Student: The target is a DUF4873 domain-containing protein from Actinomycetes: MNYDGPATVAGRTVRVRLSGRWEPVDGRYHWVGRIEPDARVAGLLRSGRRDVEVRIAERVTAARLGEVDPWGGVRISGVGDPPWPPPDPPAP

The starting design is a 66-residue minibinder: VPRSPQELYERIEDDLDQGYEITSAEIERYKREIEELVADNPEIRRALSRAFRRLLRRYERAQRRR

In silico complex, binder last:
Amino acid sequence: MNYDGPATVAGRTVRVRLSGRWEPVDGRYHWVGRIEPDARVAGLLRSGRRDVEVRIAERVTAARLGEVDPWGGVRISGVGDPPWPPPDPPAP
Amino acid sequence: VPRSPQELYERIEDDLDQGYEITSAEIERYKREIEELVADNPEIRRALSRAFRRLLRRYERAQRRR
């Protein structure tokens, strides 16, 4: 399950590319992705902020910033309900 | 649109994030593309190498499940 489009990360409008799946090992939904290069978000991570809120439409969820790539893009991930539409039922 | 190290990095990251099964042909193609697009910038080289290693690990895990 994927999302590619606008999001608000720590109050800043950015474009994200996210993917999520059900993790059988811990029984929780995991999602990962990247924030397209944005100096403001990269600056937050470089200053030490890793825990942020991500909003897409009316959904707000907690997320964690990961690494900044050489072009300024930032990894982002979370566990639990994703910030985009509810996931499909678990695969068999 | 001409390929760049950034586009290659993003493509590898997309494959990792989406969980698509990776074939041996795709692994060899990525390896060749990295060699052709290698920048002199050490940070870019490390980022591509790290992303490729993650992809290779995914492939190896899939082979063990066969």

Where do they meet?

Tutor: Binder helix 1 lays acidic side chains against target strands bearing R17, R34 and R75. Helices 1 and 3 also meet a target loop containing P70 and W71. However plausible they look, all structures and binding effects here are computed, not measured.

Student: What does E13Q do? Binder E13 forms a salt bridge with target R75.

Tutor: The mutant is a poorer predicted binder than the parent sequence, meaning the best design so far. Q13 only grazes target R75, so it probably gives up the charge pairing with little in return.

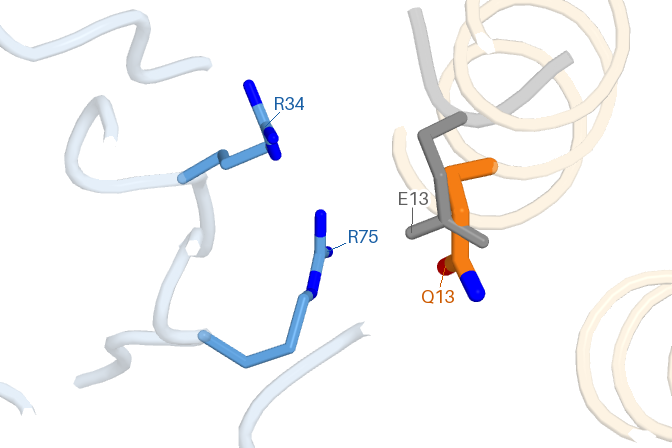
E13Q beside target R34 and R75, with the old side chain gray, the new one orange and target residues blue. Here and below, any dashes link polar atoms that lie close in one sampled model; the text goes by what most predictions agree on, which may be fewer bonds.

Student: And I44F, in helix 3, where isoleucine rests against target P70 and W71?

Tutor: The modelled interface deteriorates. F44 keeps both partners, but binder E43 loses contact with target P70. The larger ring may shift how the helix sits on the loop.

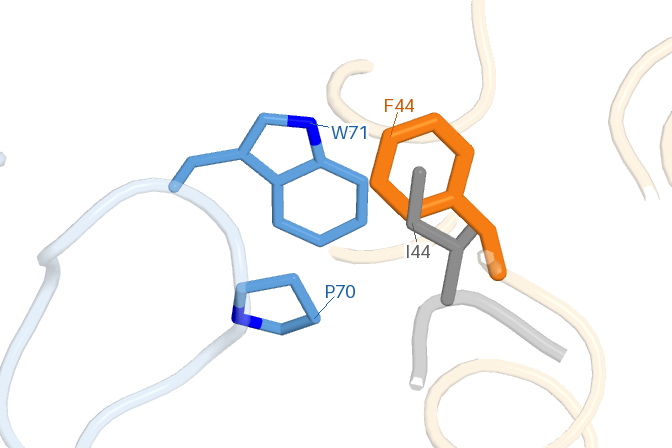
I44F beside target P70 and W71.

Student: Binder D14, in helix 1, bridges to both target R17 and R34. What about D14E?

Tutor: It is a far poorer predicted binder, with no reliable placement on the target. The charge is unchanged, which suggests that the extra methylene spoils the fit between the arginines.

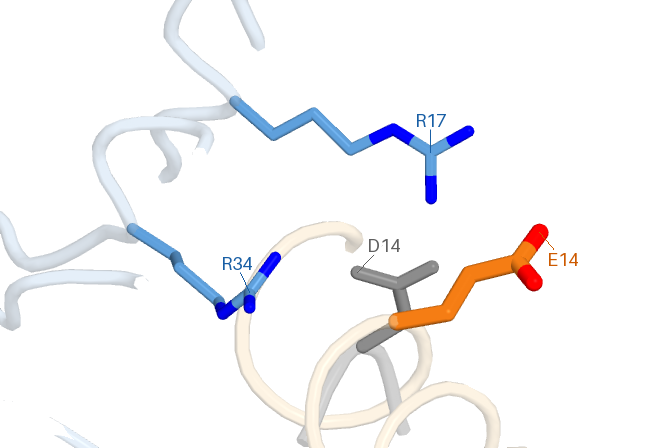
D14E beside target R17 and R34.

Student: How does P5K/D17I/Q18R fare? D17 contacts target V32 and pairs with R75, while binder P5 grazes target W71, and binder Q18 grazes target N2, S19 and R21.

Tutor: The modelled interface deteriorates. I17 lies against target S19, V32 and G33, R18 makes a backbone hydrogen bond with target R21, and binder R54 gains target E67 and R75. Losing the D17 salt bridge and binder E10's contact with target R34 may outweigh these gains, though no mutation is isolated.

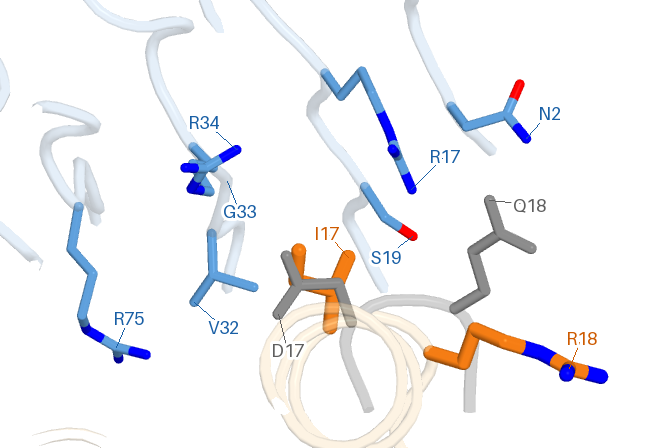
D17I/Q18R near target S19, V32, G33 and R75.

Student: What about E43A? That helix 3 glutamate leans on target P70.

Tutor: Predicted binding is about the same, and the parent sequence stays. A43 hardly reaches the proline, so this contact seems to contribute little.

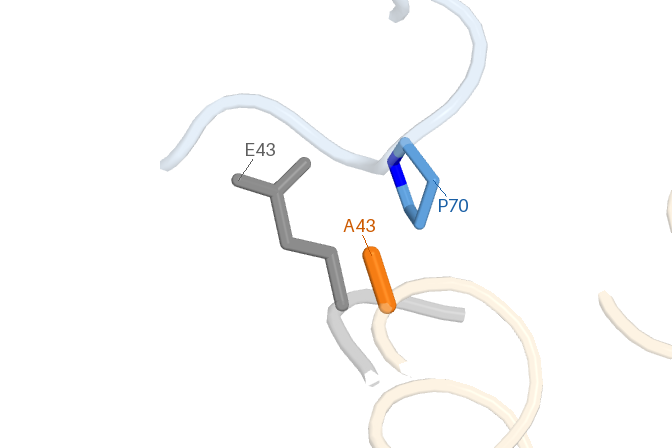
E43A beside target P70.

Student: And Q6R/Q18E/I44E? Q6 touches target W71, Q18 has only glancing contacts, and I44 sits on the target loop.

Tutor: The modelled interface is rated about level, so these are not kept. R6 touches target P37 and W71, while E18 hydrogen-bonds to target N2 and bridges to R17. Binder positions 43, 44 and 47 all lose the loop, so gains on helix 1 may offset losses on helix 3.

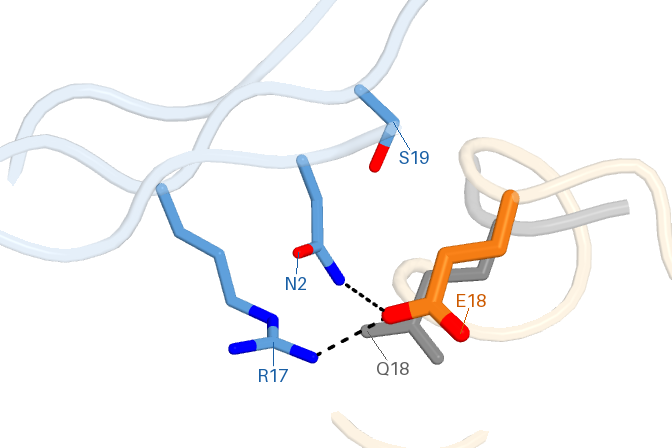
Q18E beside target N2, R17 and S19.

Student: What if D14G replaces the aspartate pairing with target R17 and R34?

Tutor: The modelled interface deteriorates sharply, and no dependable complex emerges. Glycine removes the carboxylate and may loosen the helix. Together with D14E, this suggests a need for aspartate's particular charge and reach.

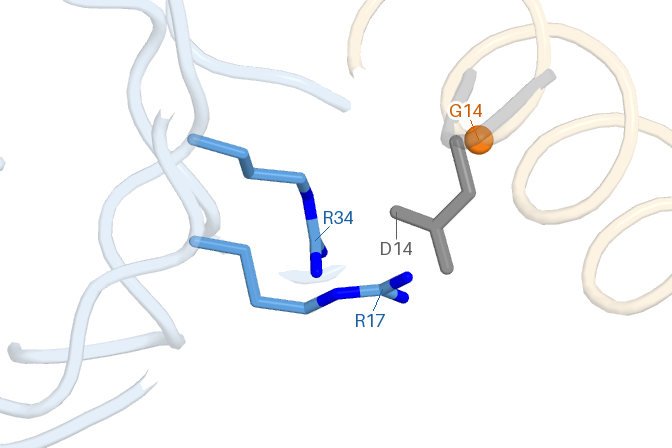
D14G beside target R17 and R34.

Student: How about Q6R/E10D/D17S? The old residues touch target W71, R34, and V32 plus R75, respectively.

Tutor: This is a poorer predicted binder. D10 gains a salt bridge to target R34, S17 hydrogen-bonds with target R17 and S19, and binder R54 pairs with target E67. The lost D17 bridge is again a plausible cost, but the other mutations could contribute.

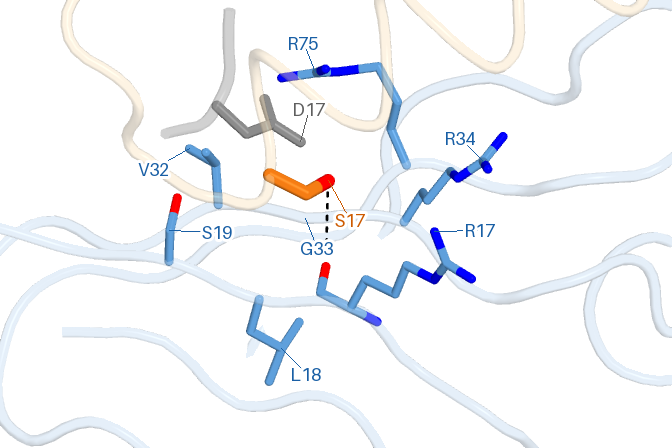
D17S near target R17, S19, V32 and R75.

Student: And E10N alone, where the helix 1 glutamate lies against target R34?

Tutor: The mutant is a better predicted binder and becomes the parent sequence. N10 lies against the same arginine, so the contacts don't explain the advantage of a shorter, neutral side chain.

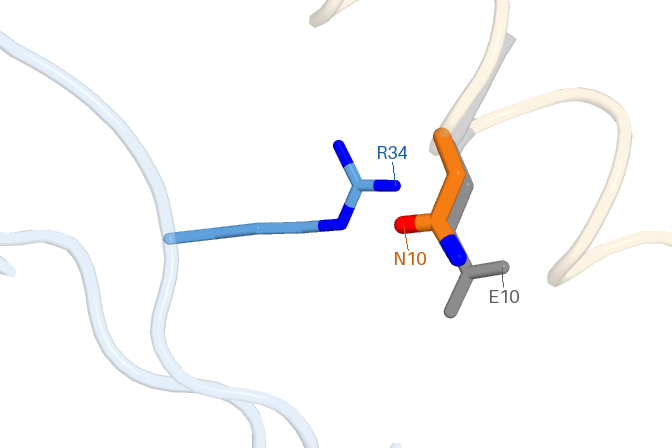
E10N beside target R34.

Student: What does Y9F/E13L/Q18E do on that background? Y9 contacts target D69 and W71, E13 pairs with target R75, and Q18 skims target N2, R17 and S19.

Tutor: It gives a far poorer predicted binder. There is no trustworthy bound structure, and this mutant alone cannot show which mutation is responsible.

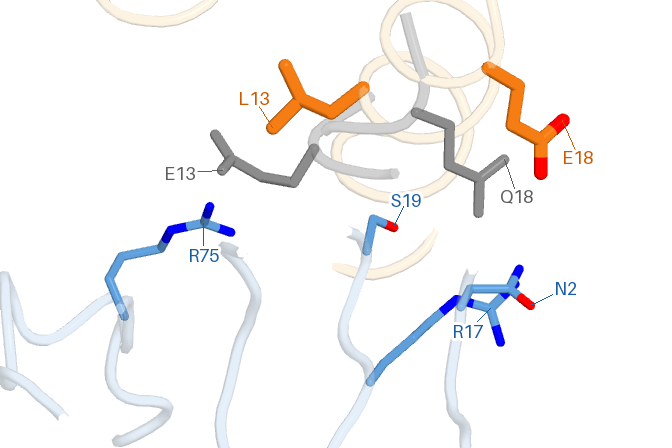
Q18E and E13L, laid onto the parent sequence's pose, near target N2, R17, S19 and R75.

Student: And Y9R/N10E/Q18R? Y9 sits on target D69 and W71, N10 touches target R34, and Q18 is at the fringe.

Tutor: The modelled interface deteriorates greatly, leaving no reliable pose. The mutant undoes E10N, removes an aromatic ring and brings positive charge toward an arginine-rich surface. Any of these could hurt.

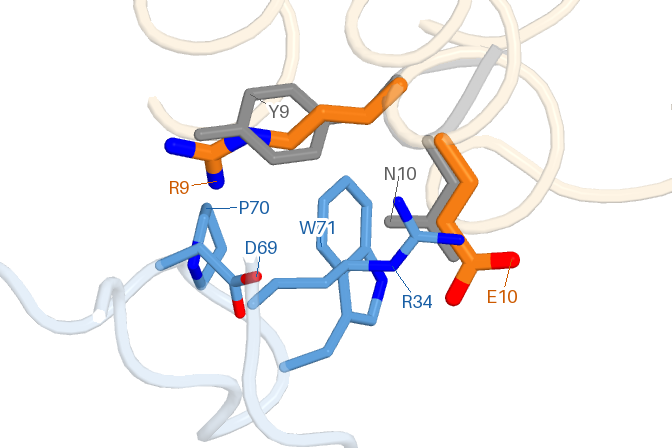
Y9R/N10E, laid onto the parent sequence's pose, near target R34, D69, P70 and W71.

Student: What about Y9F by itself, at that contact with target D69 and W71?

Tutor: It is a poorer predicted binder. F9 keeps both contacts, so the missing hydroxyl appears to matter. It may suit the polar surroundings of target D69, although no specific hydrogen bond is evident.

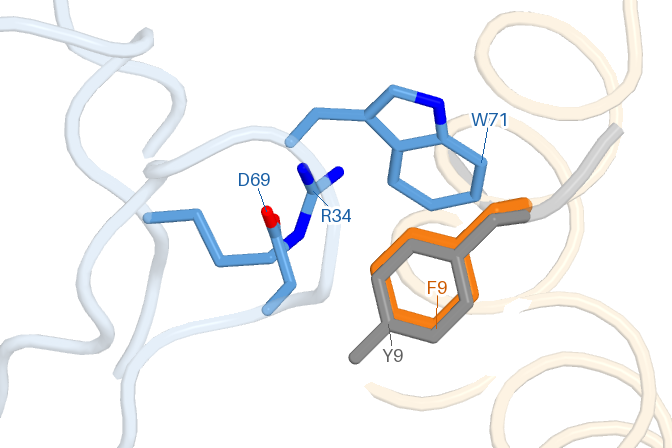
Y9F near target R34, D69 and W71.

Student: How does D17N/Q18T/R50Y do? D17 meets target V32 and R75, Q18 makes little contact, and R50 in helix 3 now bridges to target E67.

Tutor: The modelled interface deteriorates severely, with no credible docking. Removing the charges behind salt bridges on both helices is a likely cause, though their shares can't be separated.

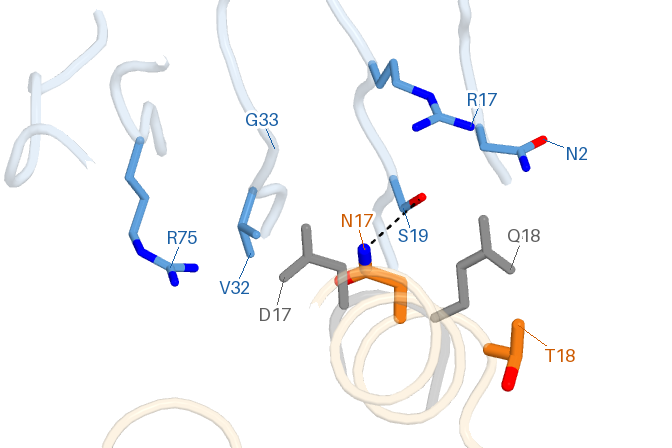
D17N/Q18T near target R17, S19, V32 and R75.

Student: And Q18R/E35R/I44L? Q18 skims target R17, E35 in helix 2 has no lasting target contact, and I44 rests on target P70 and W71.

Tutor: The result is a far poorer predicted binder. R18 puts positive charge beside target R17, and L44 loses the loop, although binder L48 and A51 now touch it. Binder R50 also loses its bridge. Repulsion and altered helix 3 packing may both contribute.

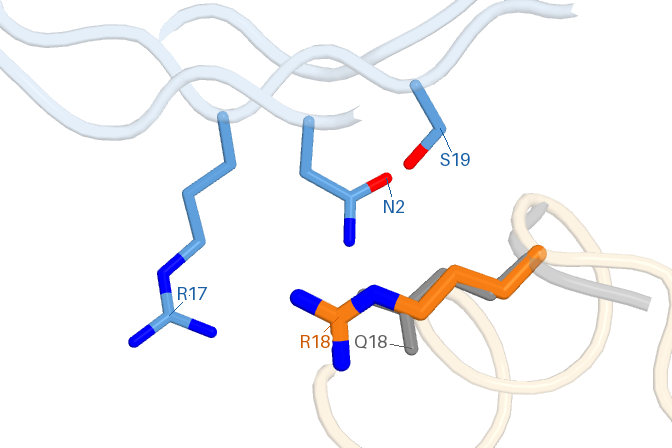
Q18R beside target N2, R17 and S19.

Student: What about E13L/Q18E/I27V? E13 bridges to target R75, Q18 grazes target N2, R17 and S19, and I27 in helix 2 has no regular target partner.

Tutor: The modelled interface improves, and all three mutations join the parent sequence. L13 lies against target R75, E18 touches target M1 and bridges to R17, and binder R54 replaces R50 as the partner of target E67. Leucine may pack along arginine's hydrocarbon stretch in a way glutamine doesn't, while E18 adds complementary charge. No single mutation can be credited.

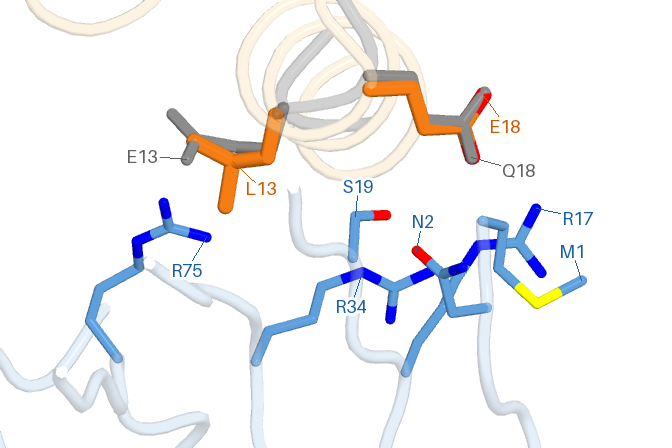
Q18E and E13L near target M1, R17, R34 and R75.

Student: What does Y9F do in this parent sequence, where tyrosine still contacts target D69 and W71?

Tutor: Here it makes a far poorer predicted binder, without a dependable pose. The hydroxyl seems to matter more on this background, which also makes Y9F the likely culprit in Y9F/E13L/Q18E.

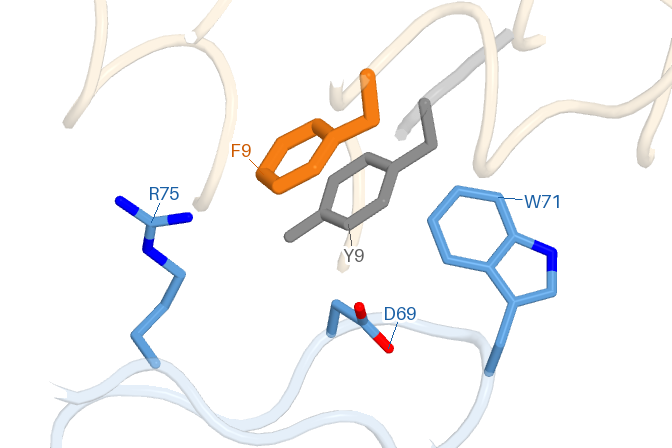
Y9F near target D69, W71 and R75.

Student: And P5A/E33Q/L48T? P5 now rests on target W71, while binder E33 and L48 have no persistent target contact.

Tutor: The modelled interface deteriorates greatly. A5 and T48 only brush the loop, binder E43 and I44 lose target P70, and binder E18 loses target M1. Losing the proline's packing, or putting a polar, β-branched threonine into helix 3, could unsettle the fit.

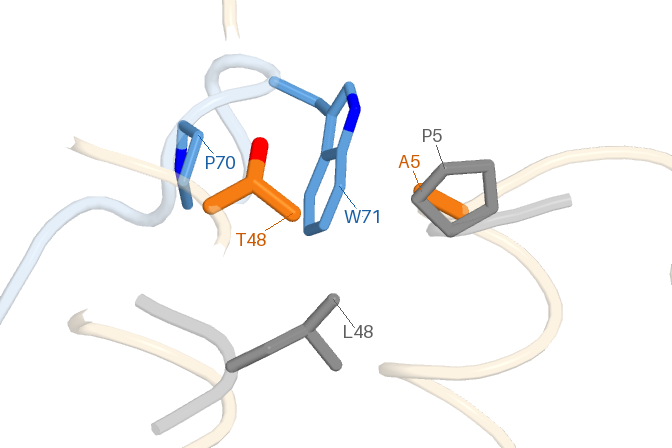
P5A/L48T near target P70 and W71.

Student: Which design comes out best overall?

Tutor: The one carrying E10N/E13L/Q18E/I27V, a far better predicted binder than the start, with a confidently modelled interface: VPRSPQELYNRILDDLDEGYEITSAEVERYKREIEELVADNPEIRRALSRAFRRLLRRYERAQRRR

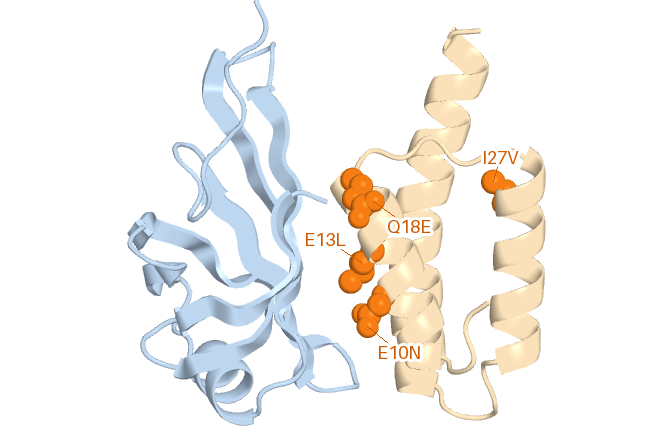
The final complex, with the target pale blue, the binder pale orange and side chains that differ from the start as orange spheres.

Student: So what does this target want from a binder?

Tutor: The predictions favor well-placed acids on helix 1: D14 for target R17 and R34, and, on evidence from combined mutations, D17 for target R75 and E18 for target R17. Not every position facing an arginine needs a charge, since asparagine beats glutamate at 10 and the best design has leucine at 13.

Around target D69, P70 and W71, they favor tyrosine at binder position 9 and isoleucine at 44, with binder P5, Q6 and A47 packing nearby, while position 43 tolerates alanine. A helix 3 arginine pairs with target E67.

They disfavor lengthening or removing the side chain at 14, dropping the hydroxyl at 9, glutamine at 13 and phenylalanine at 44. Less directly, they also argue against replacing binder D17 or putting arginine at 18.